Designing a minibinder for Pseudomonas putida YbeY

A tyrosine on a helix of the target, endoribonuclease YbeY from Pseudomonas putida, stands out at one side of the binding site. From there the site runs across strands rich in charged and polar residues to a loop that mixes acidic and hydrophobic ones.

Target sequence: MLELDIQRATDAATPEDAALRRWCELALRQRSADSEMTIRLVDEAEGRELNHTYRHKDYATNVLSFPADVPDELLDIPLLGDLVICVAVVEREAAEQGKSLEAHWAHLVIHGCLHLLGYDHIEDEEAEEMESLERELLAELGHPDPYADDETDSITH

Starting design, a helical minibinder of 66 residues: SVMEKVYHYQAIYANSDSPRSARVFVVILKWYLENAKELTEEEREEVRRMYEEQKKKYEELVKANQ

Co-folded model of the target and the binder:
């Protein structure tokens, strides 16, 4: 069971609670333990402030993942962590990349959840495992490979 | 650092209208007070103030939702 708190710190249109929950549950489907997490949906000003504070960057990013750092047994439902999603950045990226907004939202929520589970994309082998799982989960939702353009465009070496 | 994590939890949980979310922060703050050895005296006192304040918020939210 997923205990999901959704905080809307913006007036911008966002996916419905049911969609956000479905994407989180899909990403967490292999867990047998109950989990608690928060999604905070923010404007660009708050997104920029958080990215500056926690990642030392002067721009808003699409999703920030904050894994919990406390023991699982501390709470009656283990805390997985929090996602902070900048709505304006998600919308801009979907338009710029020619992706459906729904598919882009689903990818970023799933991506954030996998980070909370301890997946990492810093090293190439871990990145491939994480991206492969993301492709699989998005395909189950009927969405295309979110990395197809990155594979064609991002290789500069 | 512990204080960066405390401020993050504050940003997420301190102003929630949900008693459950408010309680999460109470429990986390208590855990840091009991377990985070790297806190300075000044930082520990700030975390204690945050803990007492959050406990009051949680108690008020529980009353308001009953």
């Amino acid at each position: 069971m997923l205990e999901l708190d959704i905080q809307r710190a913006t007036d911008a249109a966002t996916p419905e609670d049911a969609a956000l929950r479905r994407w989180c549950e899909l990403a967490l489907r292999q867990r047998s333990a109950d989990s608690e997490m928060t999604i905070r949906l923010v404007d660009e000003a708050e997104g920029r402030e958080l990215n500056h504070t926690y990642r030392h960057k002067d721009y808003a990013t699409n999703v920030l993942s904050f894994p919990a750092d406390v023991p699982d047994e501390l709470l009656d439902i283990p805390l997985l962590g929090d996602l902070v999603i900048c709505v304006a950045v998600v919308e801009r990226e979907a338009a710029e990349q020619g992706k459906s907004l729904e598919a882009h939202w689903a990818h970023l929520v799933i991506h954030g959840c996998l980070h909370l589970l301890g997946y990492d994309h810093i090293e190439d082998e871990e990145a491939e495992e994480m991206e492969s799982l993301e492709r699989e989960l998005l395909a189950e939702l009927g969405h295309p490979d979110p990395y197809a353009d990155d594979e064609t465009d991002s290789i500069t070496h | 650092s512990v204080m960066e994590k405390v401020y993050h939890y504050q940003a997420i949980y301190a102003n929630s209208d949900s008693p459950r979310s408010a309680r999460v922060f109470v429990v986390i703050l208590k855990w840091y007070l009991e377990n985070a050895k790297e806190l300075t005296e000044e930082e520990r006192e700030e975390v204690r103030r945050m803990y007492e304040e959050q406990k009051k918020k949680y108690e008020e939210l529980v009353k308001a939702n009953q």

All structures and outcomes here are computed rather than measured, so real binding may differ. Each step mutates the best design so far and is compared with it. Mutated residues always belong to the binder, and the partners they touch belong to the target.

Q: Ser21, on the binder's second helix, hydrogen bonds to target Asp5. Is S21Q a gain, a loss or neutral for predicted binding?

A: A gain, and S21Q is carried forward. Gln21 rests against Asp5 and hydrogen bonds to target Gln7 and Thr38. Its longer side chain probably reaches polar partners on the strands that serine cannot.

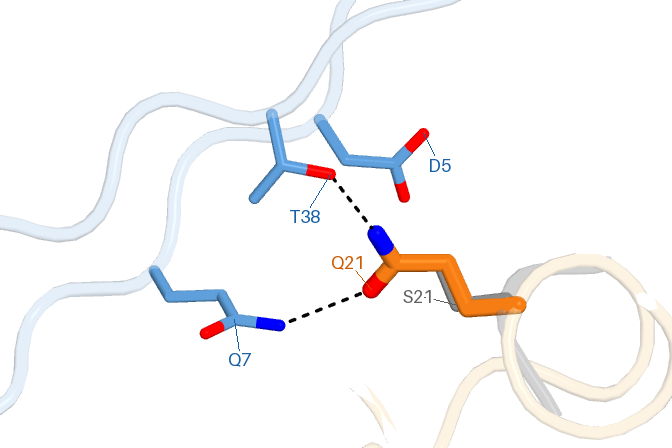
S21Q is shown with the old side chain in gray, the new one in orange, and target Asp5, Gln7 and Thr38 in blue. Dashes in these pictures mark polar contacts in a single prediction; some don't hold up in repeat predictions, and the text doesn't count them.

Q: Val24, on the second helix, lies against target Leu75. In the model, does V24M tighten or loosen the complex?

A: Neither; the modelled complex is about as tight, and Val24 stays. Met24 keeps Leu75 and adds target Glu36. Binder Tyr9 gains target Leu79 while binder Ile28 loses target Val70, so the changes may cancel.

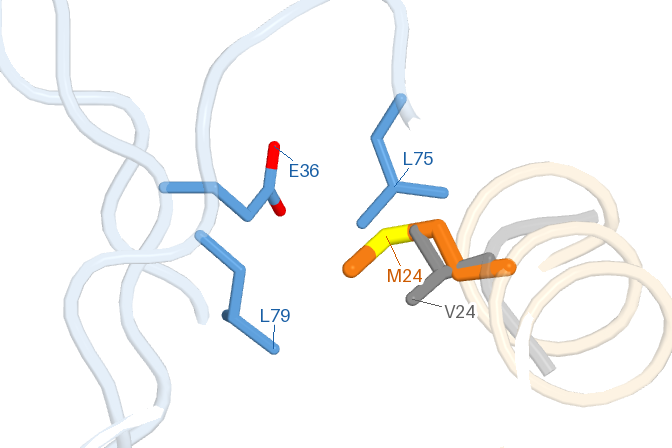
V24M is shown with target Glu36, Leu75 and Leu79.

Q: His8, on the first helix, touches target Tyr54 and Phe66 and hydrogen bonds to Asp82. On the second helix, Arg20 forms salt bridges with target Glu3, Asp5 and Glu36, Arg23 grazes Asp76, and Trp31 covers Val70, Pro71 and Leu74. What do H8V, R20L, R23Y and W31Y together do to predicted affinity?

A: They leave it about unchanged and are not kept. Val8 retains the aromatic neighbours but loses the hydrogen bonds, and Leu20 gives up the salt bridges. Tyr23 meets target Leu75, while Tyr31 covers the same patch as tryptophan. New nonpolar contact may offset the polar losses.

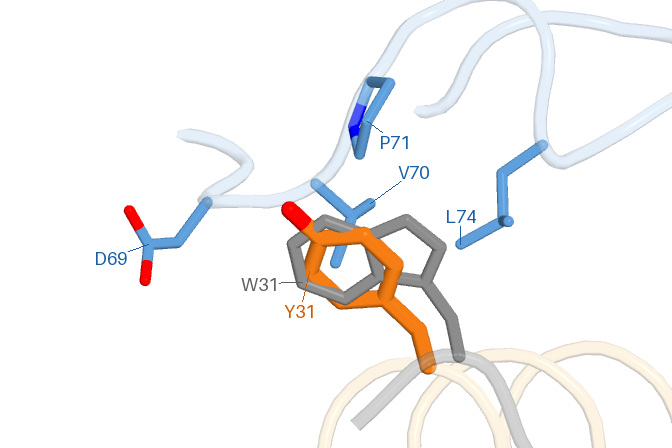
W31Y is shown with target Asp69, Val70, Pro71 and Leu74.

Q: Binder Tyr13 and Tyr32 hydrogen bond to target Asp82 and Asp69 respectively, Ser18 brushes Asp5, and Val27 sits against Leu74 and Leu75. Would Y13S, S18R, V27F and Y32H together be predicted to mature affinity?

A: No, predicted affinity erodes sharply, and the set is dropped. The model cannot place this binder reliably, so there are no new contacts to interpret, and no single mutation can be blamed.

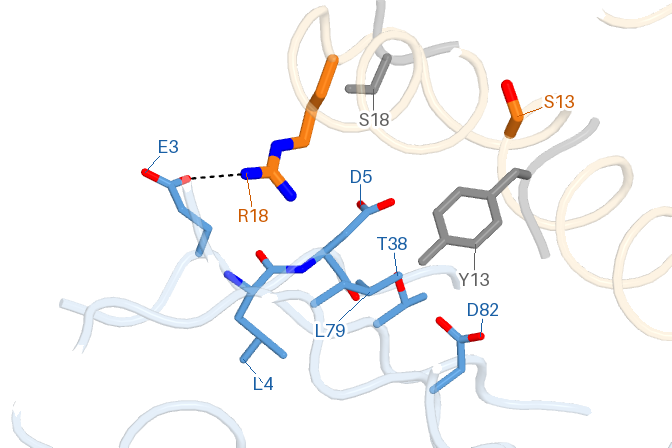
S18R and Y13S are shown with target Glu3, Asp5, Thr38, Leu79 and Asp82.

Q: Ile12, on the first helix, nestles against target Thr38, Arg40 and Asp82, and its backbone hydrogen bonds to Gln7. Is the target expected to be bound less tightly after I12R?

A: Yes, far less tightly in the model, so Ile12 stays. Arg12 forms a salt bridge with Asp82 but brings its positive charge close to Arg40. Binder Tyr13 also loses Asp82, and binder Gln21 loses its bond to Gln7. The spot seems ill suited to a long polar side chain, with repulsion probably adding to the cost.

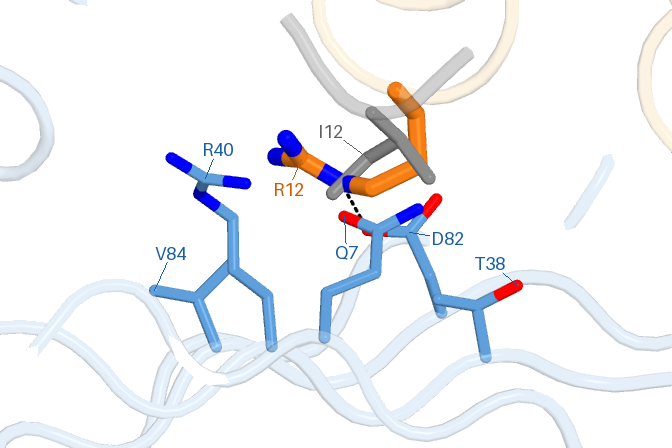
I12R is shown with target Gln7, Thr38, Arg40 and Asp82.

Q: Consider S18R alone, at the binder loop serine that only brushes target Asp5. Does it raise, lower or preserve predicted binding?

A: It preserves it and is not kept. Arg18 forms salt bridges with target Glu3 and Asp5, but such pairs may gain little where water competes for them. The earlier failure of the set containing S18R therefore probably involves its other mutations.

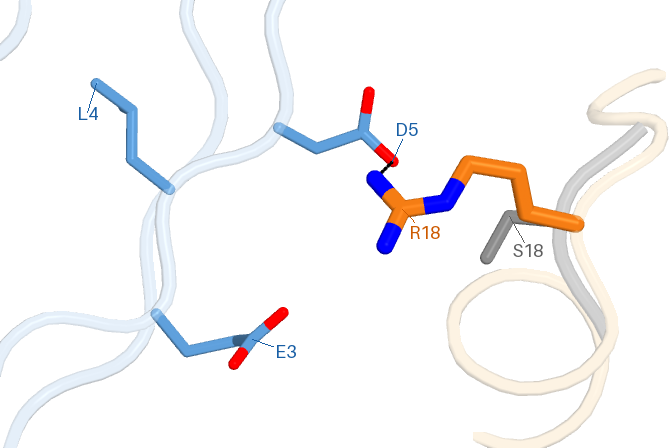
S18R is shown with target Glu3, Leu4 and Asp5.

Q: Tyr9, on the first helix, hydrogen bonds to both the backbone and side chain of target Asp69. Is Y9W a gain, a loss or neutral for predicted binding?

A: A large loss, so Tyr9 stays. Trp9 touches target Ala68 and Leu79 but makes neither bond to Asp69, and binder Tyr13 and Ile28 lose some packing. The larger ring apparently cannot replace the tyrosine hydroxyl, which can both donate and accept hydrogen bonds.

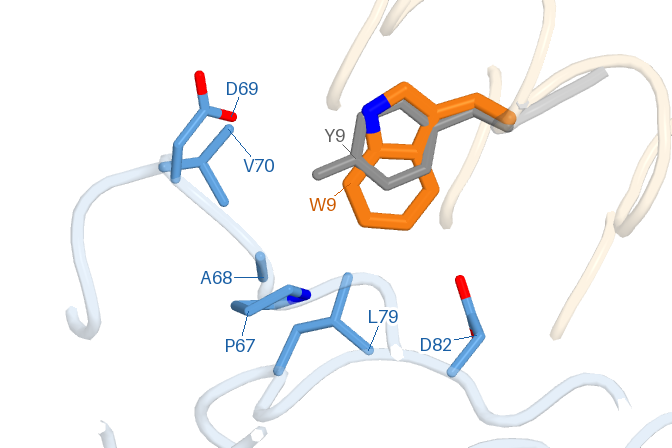
Y9W is shown with target Ala68, Asp69, Val70, Leu79 and Asp82.

Q: Ala11, on the first helix, hardly reaches target Arg40. In the model, does A11Y tighten or loosen the complex?

A: It tightens the modelled complex, and A11Y joins the best design so far. Tyr11 lies against target Arg40, Glu46 and Leu50 and hydrogen bonds to the arginine and glutamate. A ring with a polar tip seems to suit this mixed patch, outweighing binder Tyr13's loss of contact with target Asp82.

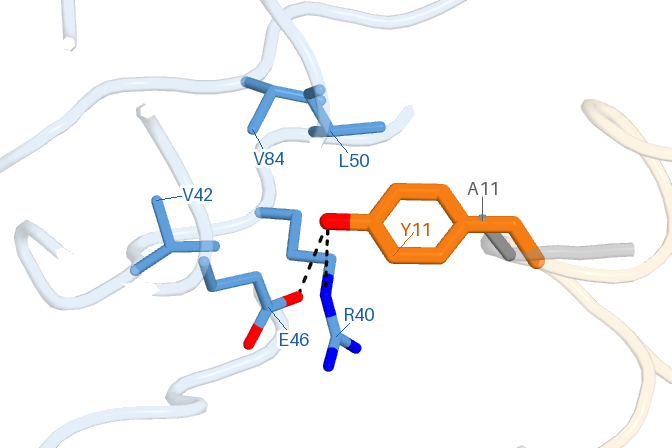
A11Y is shown with target Arg40, Val42, Glu46 and Leu50.

Q: Binder His8 still contacts target Tyr54 and Phe66 and hydrogen bonds to Asp82. What does H8I do to predicted affinity?

A: It leaves it about unchanged and is not kept. Ile8 holds on to both aromatic residues and lets go of Asp82, which binder Tyr13 picks up again. That exchange may explain the even result.

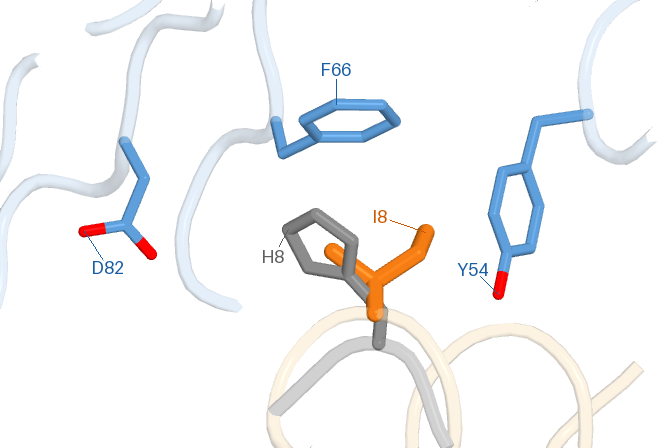
H8I is shown with target Tyr54, Phe66 and Asp82.

Q: Binder Ile12 presses its nonpolar side chain against target Thr38, Arg40 and Asp82. Would I12N count as affinity-maturing in the model?

A: No, predicted affinity erodes severely, and Ile12 stays. Asn12 hydrogen bonds to Asp82 but loses Thr38 and Arg40, while binder Gln21 loses its bonds to target Gln7 and Thr38. The new polar bond seems a poor trade for nonpolar packing.

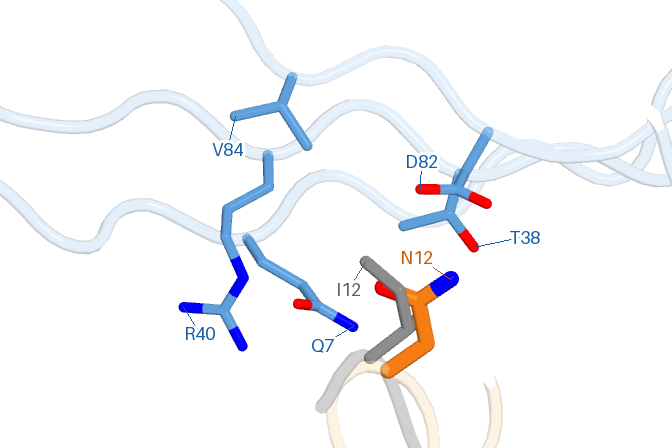
I12N is shown with target Gln7, Thr38, Arg40 and Asp82.

Q: On the first helix, Glu4 skims target Tyr54, His8 contacts Tyr54, Phe66 and Asp82, and Ala14 has no lasting partner. On the second, Arg23 grazes target Asp76. Is the target expected to be bound less tightly after E4L, H8F, A14G and R23Y?

A: No, more tightly in the model, and all four are carried forward. Leu4 and Phe8 both lie against Tyr54 and make backbone hydrogen bonds to it, with Phe8 also touching Phe66 and Asp82. Tyr23 meets target Leu75, and Gly14 makes no lasting contact. Elsewhere, binder Tyr13 regains Asp82, and binder Arg20 trades target Glu3 for Asp76. Better cover of hydrophobic surface is a plausible cause, but no one mutation can take the credit.

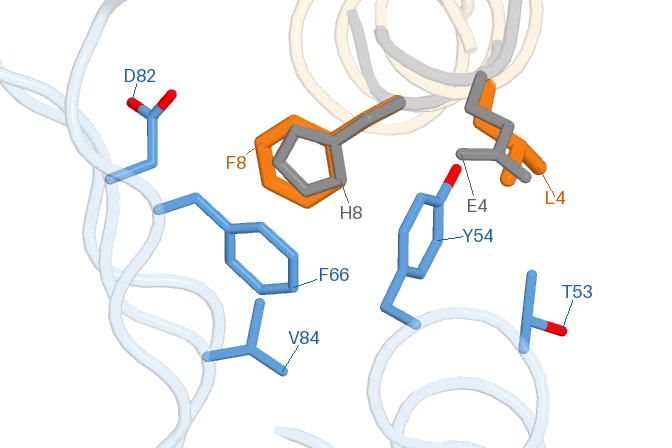
H8F and E4L are shown with target Thr53, Tyr54, Phe66 and Asp82.

Q: Binder Val24 touches target Leu75, Val27 touches Leu74 and Leu75, and Glu53 and Gln54 on the third helix have no regular partner. Consider V24I, V27A, E53D and Q54N together. Do they raise, lower or preserve predicted binding?

A: They preserve it, and none is kept. Ile24 adds target Glu36, Ala27 nearly loses both leucines, and the third helix remains uninvolved. Binder Ile28 regains target Val70, so small packing gains and losses may balance.

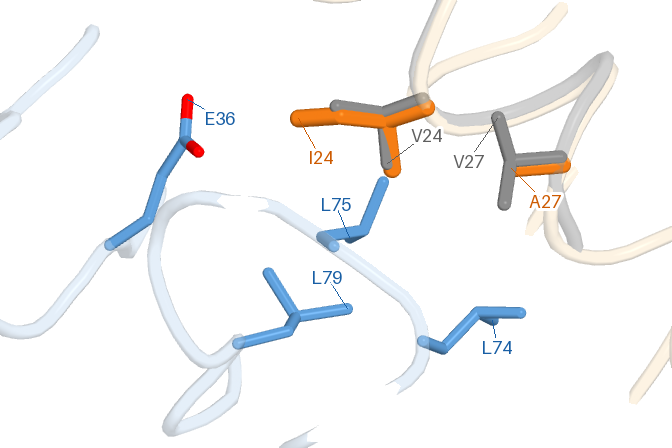
V24I and V27A are shown with target Glu36, Leu74, Leu75 and Leu79.

Q: Ser16, in the binder's loop, makes only glancing contact with target Gln7. Is S16N a gain, a loss or neutral for predicted binding?

A: Neutral, so Ser16 stays. Asn16 engages Gln7 just as faintly, probably too little to matter. Binder Lys5 loses its packing against target Asp69 at no evident cost.

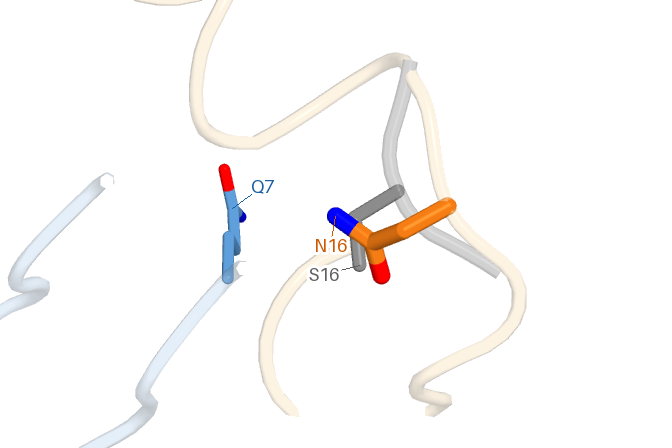
S16N is shown with target Gln7.

Q: Binder Ile12 now rests against target Thr38 and Arg40, with its backbone bonded to Gln7. What does I12V do to predicted affinity?

A: It leaves it about unchanged, and Ile12 stays. Val12 loses Arg40 but keeps Thr38 and the backbone bond. Unlike arginine and asparagine, valine shares isoleucine's branched, nonpolar character, which appears to be what counts here.

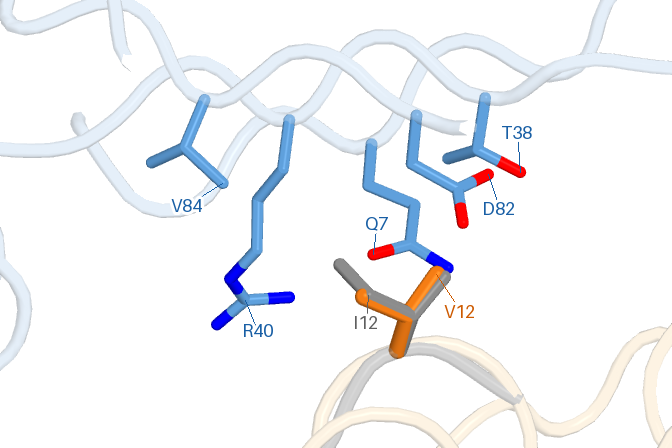
I12V is shown with target Gln7, Thr38, Arg40 and Asp82.

Q: Tyr32, on the second helix, hydrogen bonds to target Asp69. In the model, does Y32R tighten or loosen the complex?

A: Neither; the modelled complex holds about as well, and Tyr32 stays. Arg32 forms a salt bridge with the same aspartate, so one polar link probably stands in for another.

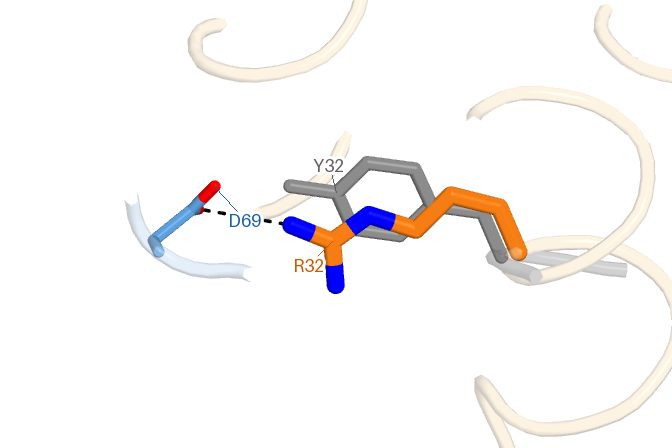
Y32R is shown with target Asp69.

Q: Binder Ile12 sits over Thr38 and Arg40 on the target's strands. Would I12Q be predicted to mature affinity?

A: No, predicted affinity falls steeply, and the mutation is dropped. Gln12 touches target Thr38 and Asp82 and keeps the backbone bond to Gln7, but it loses Arg40, and binder Tyr9 loses its bond to the side chain of target Asp69. Since valine gives up Arg40 harmlessly, the likelier problem is burying a polar group.

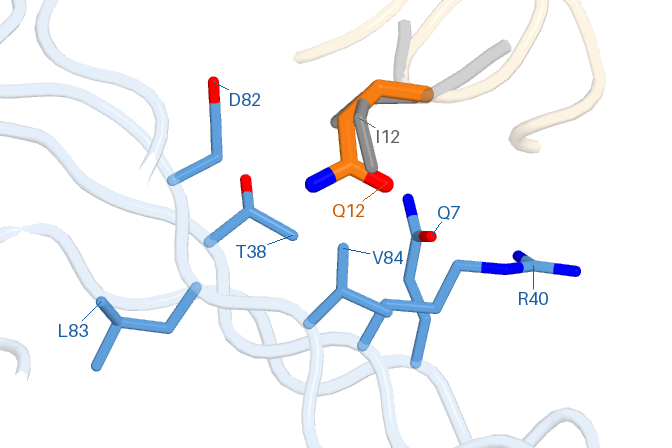
I12Q is shown with target Gln7, Thr38, Arg40 and Asp82.

Q: Binder Phe8 contacts target Tyr54, Phe66 and Asp82, Tyr9 hydrogen bonds to Asp69, Arg20 pairs with Glu36 and Asp76, and Tyr23 leans on Leu75. Is the target expected to be bound less tightly after F8L, Y9V, R20M and Y23L?

A: Yes, far less tightly in the model, and the set is dropped. Leu8 keeps Tyr54 and Phe66, Met20 touches target Glu3 and Glu36 without salt bridges, and Val9 and Leu23 have no lasting contact. Losing the Asp69 bonds echoes Y9W and may contribute, though this step does not isolate it.

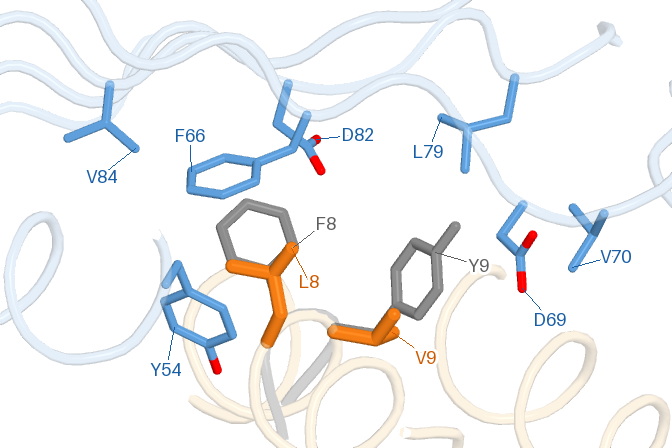
F8L and Y9V are shown with target Tyr54, Phe66, Asp69 and Asp82.

The best design overall carries E4L, H8F, A11Y, A14G, S21Q and R23Y, and it is predicted to bind far better than the starting design.

Final sequence: SVMLKVYFYQYIYGNSDSPRQAYVFVVILKWYLENAKELTEEEREEVRRMYEEQKKKYEELVKANQ

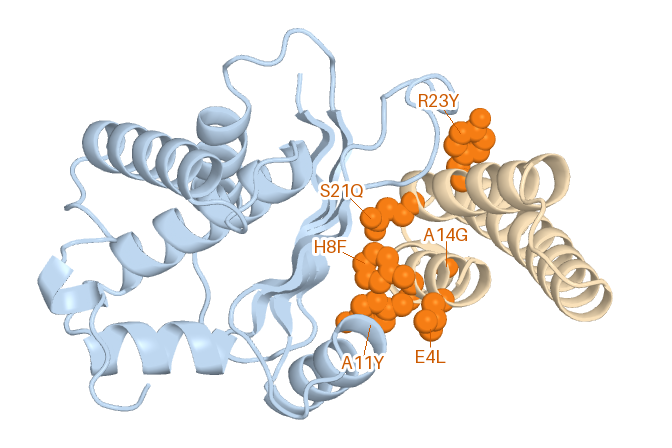
The whole final complex is shown with the target in pale blue, the binder in pale orange, and side chains that differ from the start as orange spheres.

The predictions favor a binder whose first helix carries much of the interface. They favor a branched, nonpolar isoleucine or valine at position 12 over target Thr38, a tyrosine at 9 bonded to target Asp69, and a tyrosine at 11 reaching target Arg40, Glu46 and Leu50. On the second helix, they favor glutamine at 21 to reach target Gln7 and Thr38. Binder Leu4 and Phe8 around target Tyr54, with binder Tyr23 against target Leu75, are supported only as a group that also includes Gly14.

Binder positions 8, 16, 18, 24 and 32 tolerate the single mutations tried, and new salt bridges alone bring no predicted gain. What the predictions most clearly advise against is a polar or charged side chain at position 12, or replacing the tyrosine at position 9 and losing its hydrogen bonds to the target's loop.